Fitting an antibody to a polar face of anti-sigma F factor

A protein surface rich in charged and polar side chains poses a chemical problem: water already suits it well. A binder must make up for the water it displaces, through hydrogen bonds, charge pairing or close packing. The site here, on anti-sigma F factor from Bacillales, was such a surface, built largely of strands and loops, and the binder was an antibody Fv. All structures and binding changes were predicted computationally, and none was confirmed by measurement.

Target sequence: MKNKMQLQFTARSRNESFARVRVAAFVAQLDPTLDELTGNQTVVSEAVTNAIIHGYEENPDGMVYVSAAICDDGTVEITVRDEGKGIADIEEARQPSFTTKPELERAGMGFTIMENFMDDVEIQSQQESGTIIRLKKHLALKNALCN

Starting design: VH: QVQLQQSGPGLVKPSGTLSLTCAVSGASISSYARWSWVRQSPGRGLEWIGGIRYTGAALYSPSLKSRVTMSVDQPKNQFSLHLTSVTAADTAVYYCARFQGDEHYWGQGTLVTVSS VL: DIQLTQSPSSLSVSVGDRVTITCRASQANEYYLAWYQQKPGKAPKLLLYAADDLQSGVPSRFSGSGSGTDFTLTISSLQPEDFATYYCQHLFGPHFFGGGTKVEIK

Computed backbone of the complex, before any changes:
Amino acid sequence: MKNKMQLQFTARSRNESFARVRVAAFVAQLDPTLDELTGNQTVVSEAVTNAIIHGYEENPDGMVYVSAAICDDGTVEITVRDEGKGIADIEEARQPSFTTKPELERAGMGFTIMENFMDDVEIQSQQESGTIIRLKKHLALKNALCN
Amino acid sequence: QVQLQQSGPGLVKPSGTLSLTCAVSGASISSYARWSWVRQSPGRGLEWIGGIRYTGAALYSPSLKSRVTMSVDQPKNQFSLHLTSVTAADTAVYYCARFQGDEHYWGQGTLVTVSS
Amino acid sequence: DIQLTQSPSSLSVSVGDRVTITCRASQANEYYLAWYQQKPGKAPKLLLYAADDLQSGVPSRFSGSGSGTDFTLTISSLQPEDFATYYCQHLFGPHFFGGGTKVEIK
């Protein structure tokens, strides 16, 4: 089995930093570079904030699910999932400044940021069923663990 | 602990309306769950009818959506099913259910027979 | 519409047998693939969630696997209490159930 972790927590804004720190500590087992770890923290923050703000509109009864899997070959996979409103137009939501809550003045949903840091970003969403964001990165390991 | 208690008539005339209510205890209807109805008939197995959020936002089975509506009564902590223009094919055991993550709770089931 | 094709529709097996049930989806998300056990006159009981996550209190002889379009439920060594009907369900968007697999004593 791959090395895995799972978290779940209610849609409170304080839990964004909890998730970011816990996933970063888990990925740190692969001894990533500082830039790789910072990028990981940034994308986790963006994905979790999307679930809390855009998925649940800060309804604290909503649940956010975060999983991470790491492999000794440097593969990192992170999934952030909510069961909230979903995203009506994925292509429009990918625009850098798009937001469903313009009064919050956040930089959209951050998908362009996620795409800049990760090798692959997959989004699955259905109205009133929620959104799943999958993030994949191959770390630049100094010494490959497989041989 | 979450409990779902169903009520409503078990006999409906053809072309009439099937109406059932599910009372929720141990949790608030305003939680972010999918409050659903599922039916089971001989020969067709389990069939999801639809689900509703506390906001009134609903999804319905594509095969039934022209005949189904659901509602939430937040003060009474209840949700309801209405299925119109029923035929003998709608004879089934009807369950209400709560779906949220890995927490799935089911009502006791109500046999509804459509008969002249 | 998501179609869930569950096979076989029935099994005749003995206590101790390994049982494998398959659920093929036209499209699916493994996080929303669940398996249920149902006995006559009872509501369905959740066994597995997210394709392979075993519910609390479900014996470890039950396991799940799969991703993409092909999913399996396995009972490693069938016990007398495992004779029942089993269903897969996909819960993303409108929900769909597989047709069921009746596991019967041989």

Binder residues carry a VH or VL label, and unlabelled residues belong to the target. Numbering runs sequentially along each chain and follows no antibody scheme. Each design was compared with the parent sequence, meaning the best one up to that point.

1. According to the structural model, VH Gly101Leu, VL Tyr32Pro and VL Phe92Asp together greatly decreased binding. In the parent, the VH Gly101 backbone hydrogen-bonded to Glu83, VL Tyr32 lay against Arg81 and Ile132, and VL Phe92 covered Gln124 through Gln126, Ser129 and Gly130. The variant had no reliable pose. Losing both aromatic rings may have been costly, but the changes could not be separated.

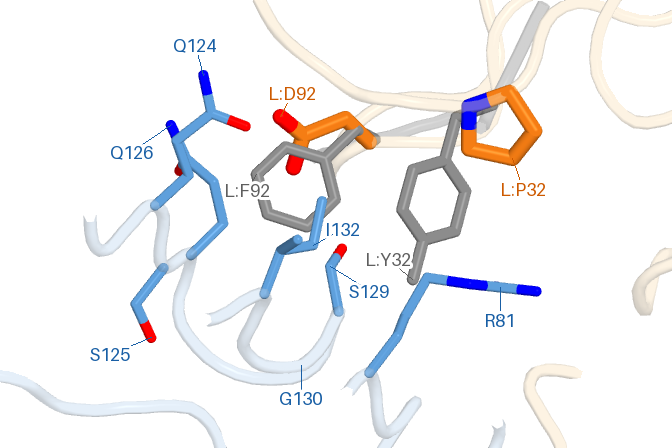
VL Tyr32Pro and VL Phe92Asp laid onto the parent's pose near Arg81, Ile132 and Gln124 through Gln126, with old side chains gray, new ones orange and target residues blue. In every panel, a dashed line is a polar contact in that particular model; the text counts only contacts that most of the models share.

2. For the variant with VH Tyr54Leu, VH Ala57Asn and VL Tyr32Asp, predicted affinity fell. VL Asp32 formed a salt bridge with Arg81 but gave up the tyrosine's contact with Ile132. VH Asn57 still rested on Glu128, and VH Leu54 lost a faint contact with Asn59. Contacts shifted elsewhere too, with the VH Gly101 bond to Glu83 among the losses. The new charge pairing apparently did not cover the combined cost.

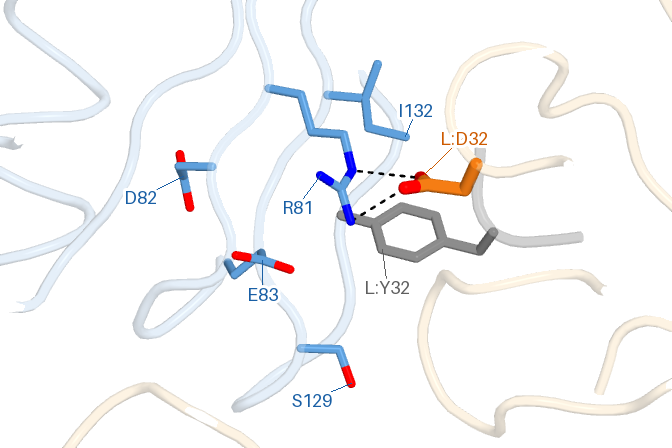
VL Tyr32Asp with target Arg81, Glu83 and Ile132.

3. This design combined VH Tyr32Asp, VH Tyr54Trp and VL Tyr32Arg, and was modelled as a far looser binder than the parent. VH Tyr32 had packed against Tyr56, Asn59 and Gly84, and the variant could not be placed with confidence. Charge repulsion was a possible contributor, since the changes put an aspartate near acidic loops and an arginine where Arg81 sat.

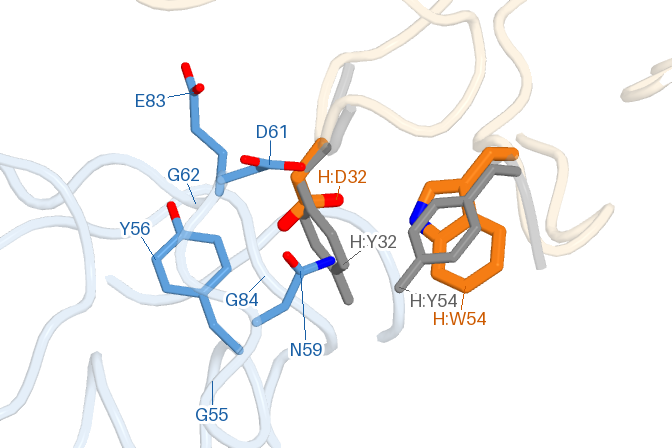
VH Tyr32Asp and VH Tyr54Trp with target Tyr56, Asn59, Asp61 and Gly84.

4. Modelling suggested that, with VH Leu59Phe and VL Tyr32Ile, the binder lost a great deal of affinity. VH Leu59 had leaned on Glu128, and VL Tyr32 on Arg81 and Ile132. No dependable pose emerged. A branched isoleucine may have been a poor stand-in for a flat ring, though the bulkier VH residue could equally have been responsible.

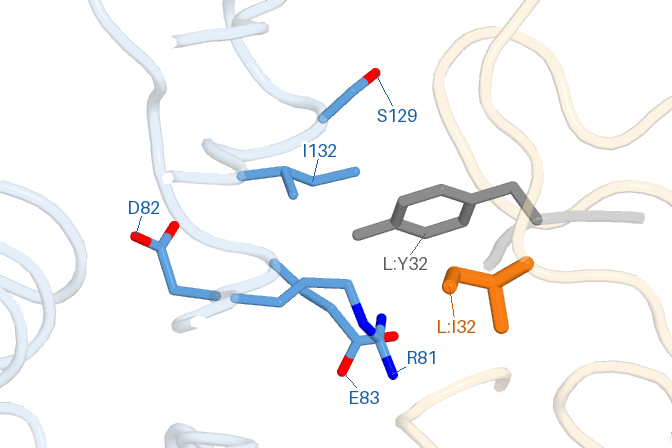
VL Tyr32Ile with target Arg81, Glu83 and Ile132.

5. The variant with VH Ala57Arg and VL Tyr32Phe gained predicted affinity. Where the alanine had merely packed against Glu128, VH Arg57 formed salt bridges with Glu57 and Glu128 and lay along Lys85. VL Phe32 held on to Arg81 and Ile132 and added Glu83, although VL Asn29 slipped off Ile132. A long cation among glutamates and a preserved ring both made chemical sense, and either could have driven the gain. Both changes entered the parent sequence.

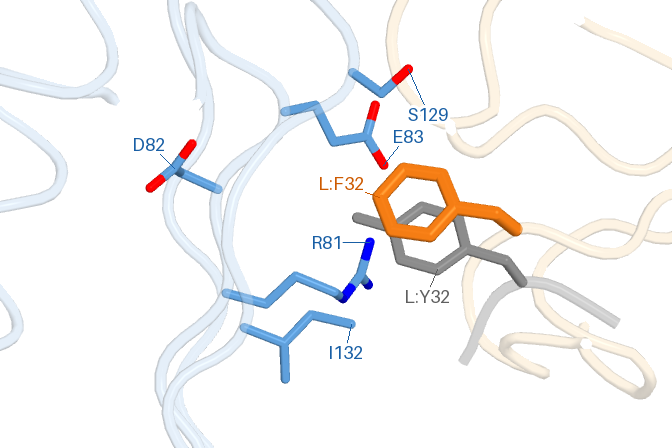
VL Tyr32Phe with target Arg81, Glu83 and Ile132.

6. The VH Arg34Phe variant's computed affinity increased. The arginine had hydrogen-bonded to Ser129, whereas the phenylalanine packed against Glu128, and VL Phe92 lost its contact with Gly130. An arginine is expensive to strip of water, so a ring against the glutamate's carbon chain may have been the better bargain. The change was carried forward.

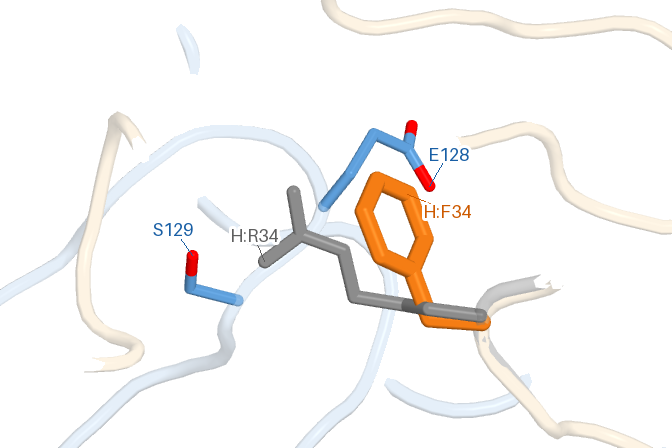
VH Arg34Phe with target Glu128 and Ser129.

7. According to the model, VH Ser30Ala with VH Tyr32His decreased binding. In the current parent, VH Tyr32 hydrogen-bonded to Glu57 and the Gly55 backbone while packing on Tyr56, Asn59 and Gly84. The shorter histidine kept Tyr56 and found Asp61, Gly62 and the Glu83 backbone, but lost the tyrosine's bonds. VH Ala30 lost a backbone bond to Asn59, and VH Arg53 its bond to Gly84. The replacement contacts seemed a poor trade.

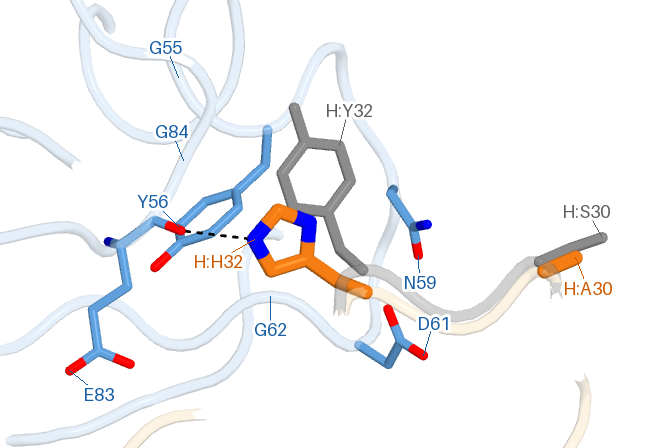
VH Tyr32His and VH Ser30Ala with target Gly55, Tyr56, Asn59 and Glu83.

8. For the VL Phe92Asp variant, predicted affinity fell steeply. The ring had spread across Gln124, Ser125, Gln126 and Ser129, but the aspartate reached only Gln126, and VL Phe32 came away from Glu83. Tested alone, this change was enough for a large loss. The patch, polar as it was, evidently favored a broad face over a small charged group.

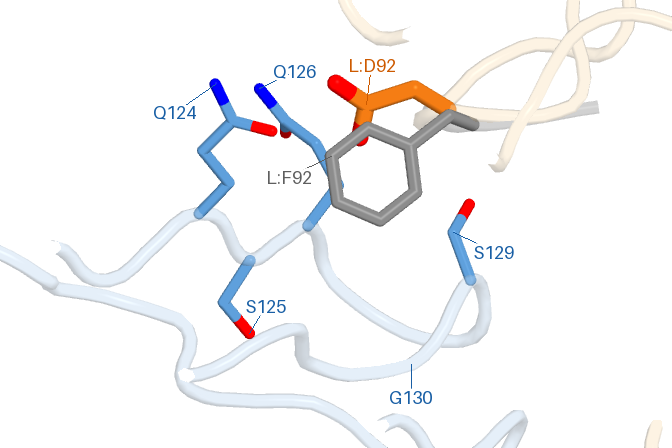
VL Phe92Asp with target Gln124, Ser125, Gln126 and Ser129.

9. This design carried only VH Tyr54Phe, and was predicted to bind more loosely than the parent. The tyrosine, marginal in the starting design, by now hydrogen-bonded to Asn59, which the phenylalanine only grazed. Because the two side chains differ by just a hydroxyl, that bond was the likeliest explanation.

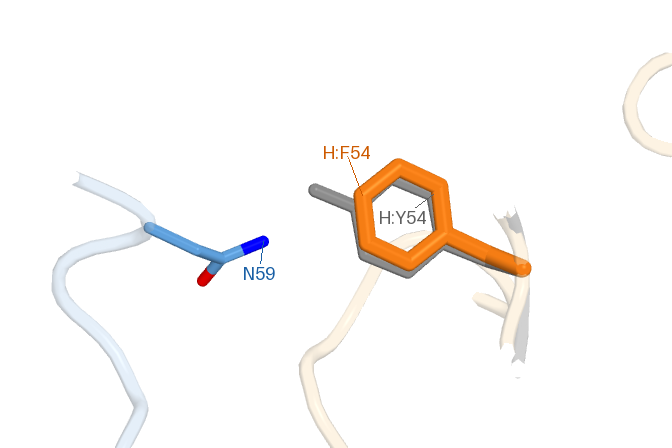
VH Tyr54Phe with target Asn59.

10. Modelling suggested that, upon VH Tyr32Met, VL Tyr49Asn and VL Gly93Phe, the binder lost much of its affinity. Besides the VH Tyr32 network, these changes put at risk the VL Tyr49 hydrogen bond to Glu83 and the VL Gly93 backbone bond to Ser129. A bulky ring might not fit where a glycine approached so closely, but without a trustworthy pose the cause stayed open.

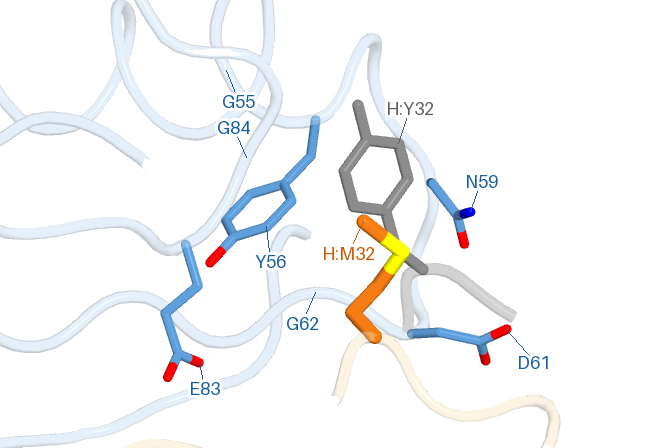
VH Tyr32Met with target Gly55, Tyr56, Asn59 and Gly84.

11. The VL Phe32Leu variant lost predicted affinity. The phenylalanine had packed against Arg81, Glu83 and Ile132, while the leucine merely brushed Arg81. A new hydrogen bond from VL Tyr49 to Arg81 did not compensate. Hydrophobicity alone seemed insufficient here: the position appeared to need the reach and flat face of an aromatic ring, consistent with the earlier substitutions.

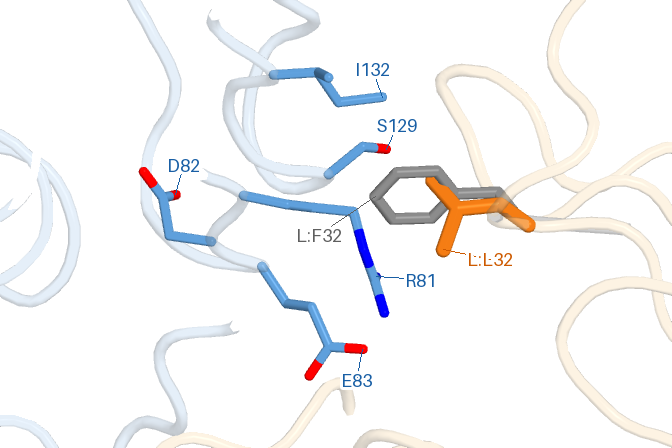
VL Phe32Leu with target Arg81, Glu83 and Ile132.

12. With VH Gln100Arg, VL Tyr31Phe and VL Leu91Phe, computed affinity increased. VH Arg100 kept the glutamine's hydrogen bond to the Asp61 backbone and added packing and a salt bridge with that residue. VL Phe31 extended from Thr79 and Arg81 onto Ile132. VL Phe91 bonded to Ser129 through its backbone, so any role for its ring was probably indirect. Nearby, VL Phe32 reached Ser129 and VL Tyr49 bonded to Arg81. The credit could not be divided, and all three changes joined the parent sequence.

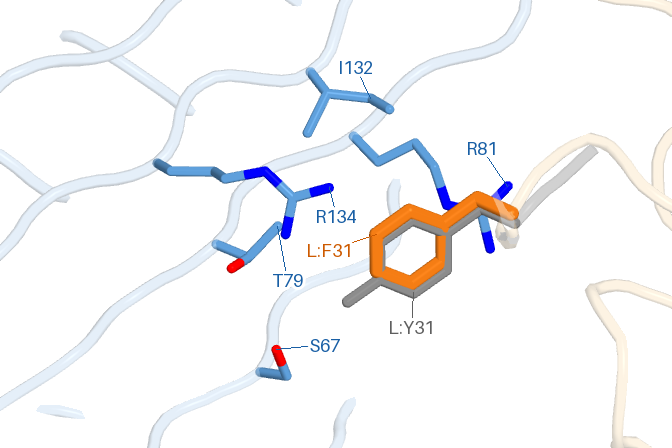
VL Tyr31Phe with target Thr79, Arg81 and Ile132.

13. According to the structural model, VH Tyr32Phe, VH Arg100His and VL Asn29Ser sharply decreased binding. VH Phe32 still packed broadly but made none of the tyrosine's hydrogen bonds. VH His100 lost the salt bridge and only skimmed Asp61, and VL Ser29 lost the bond to Gln124. Bonds from VH Ser30 to Asn59 and VH Arg53 to Gly84 also went. Each change removed polar contacts, so the damage may have been cumulative.

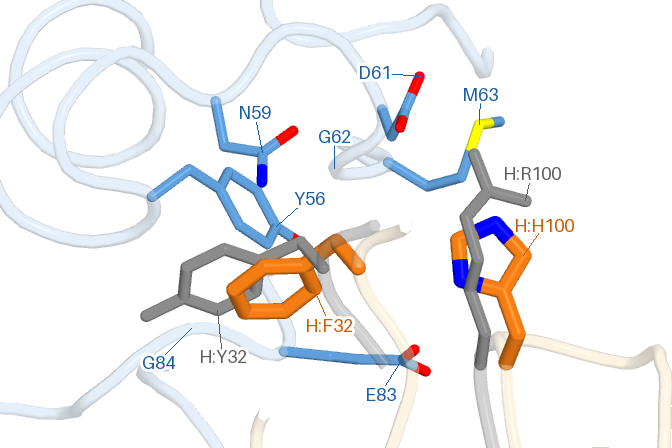
VH Tyr32Phe and VH Arg100His with target Tyr56, Asn59, Asp61 and Glu83.

14. For the VH Arg53Gly variant, predicted affinity fell by a wide margin. The arginine had hydrogen-bonded to the backbones of Glu83, Gly84 and Glu128 and formed a salt bridge with Glu128. Glycine left almost no contact. Neighboring residues found new partners, but VH Tyr32 lost its bonds to Gly55 and Glu57. The arginine thus appeared both to link two target loops and to steady the surrounding interface.

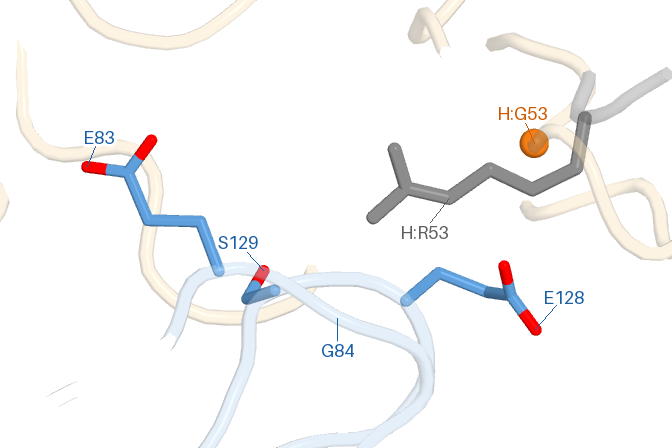
VH Arg53Gly with target Glu83, Gly84 and Glu128.

15. This design brought together VH Tyr32Leu, VL Phe32Leu and VL Phe92Tyr, and was modelled as a much looser binder than the parent. All three original rings had made broad contacts, and the variant yielded no convincing pose. VL Phe32Leu had already been unfavorable alone, but the share of the other two changes remained unknown.

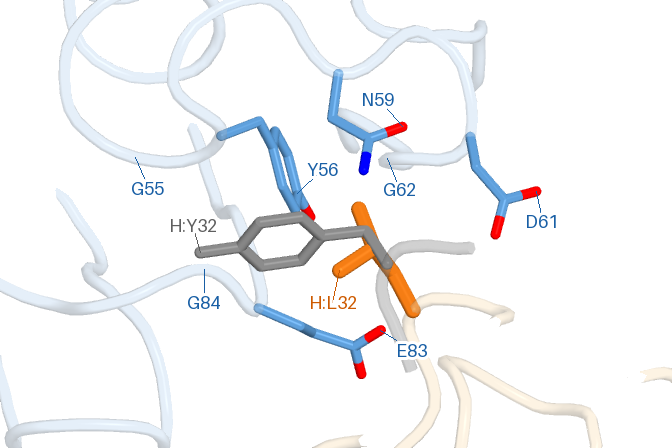
VH Tyr32Leu with target Gly55, Tyr56, Asn59 and Gly84.

The best design overall was design 12, predicted to bind far better than the start and modelled with a confident interface. It carried VH Arg34Phe, VH Ala57Arg, VH Gln100Arg, VL Tyr31Phe, VL Tyr32Phe and VL Leu91Phe.

Final design: VH: QVQLQQSGPGLVKPSGTLSLTCAVSGASISSYAFWSWVRQSPGRGLEWIGGIRYTGRALYSPSLKSRVTMSVDQPKNQFSLHLTSVTAADTAVYYCARFRGDEHYWGQGTLVTVSS VL: DIQLTQSPSSLSVSVGDRVTITCRASQANEFFLAWYQQKPGKAPKLLLYAADDLQSGVPSRFSGSGSGTDFTLTISSLQPEDFATYYCQHFFGPHFFGGGTKVEIK

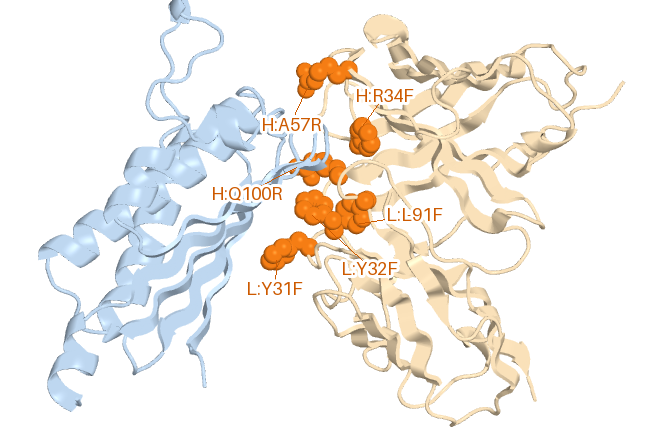
The whole final complex, with the target pale blue, the binder pale orange and side chains that differ from the start as orange spheres.

On the target's acidic loops, the predictions favored arginines: VH Arg53 linking Glu83, Gly84 and Glu128, VH Arg57 between Glu57 and Glu128, and VH Arg100 at Asp61. Only the first was tested alone. Positive charge was not preferred everywhere, since phenylalanine did better at VH 34. Tyrosine was favored where it made hydrogen bonds, at VH 54 and probably at VH 32, whose replacements all came with other changes.

On the strands, the predictions favored aromatic faces: VL Phe32 over Arg81 and Ile132, VL Phe92 across Gln124 through Gln126, and, less certainly, VL Phe31 beside Thr79. The preferred design also kept VL Glu30 paired with Arg134, VL Tyr49 bonded to Arg81 and Glu83, and backbone bonds from VH Gly101 to Glu83 and from VL Phe91 and VL Gly93 to Ser129. The predictions argued against non-aromatic residues at VL 32, aspartate at VL 92, removing the VH Arg53 side chain, and stripping hydroxyls that had a partner on the target.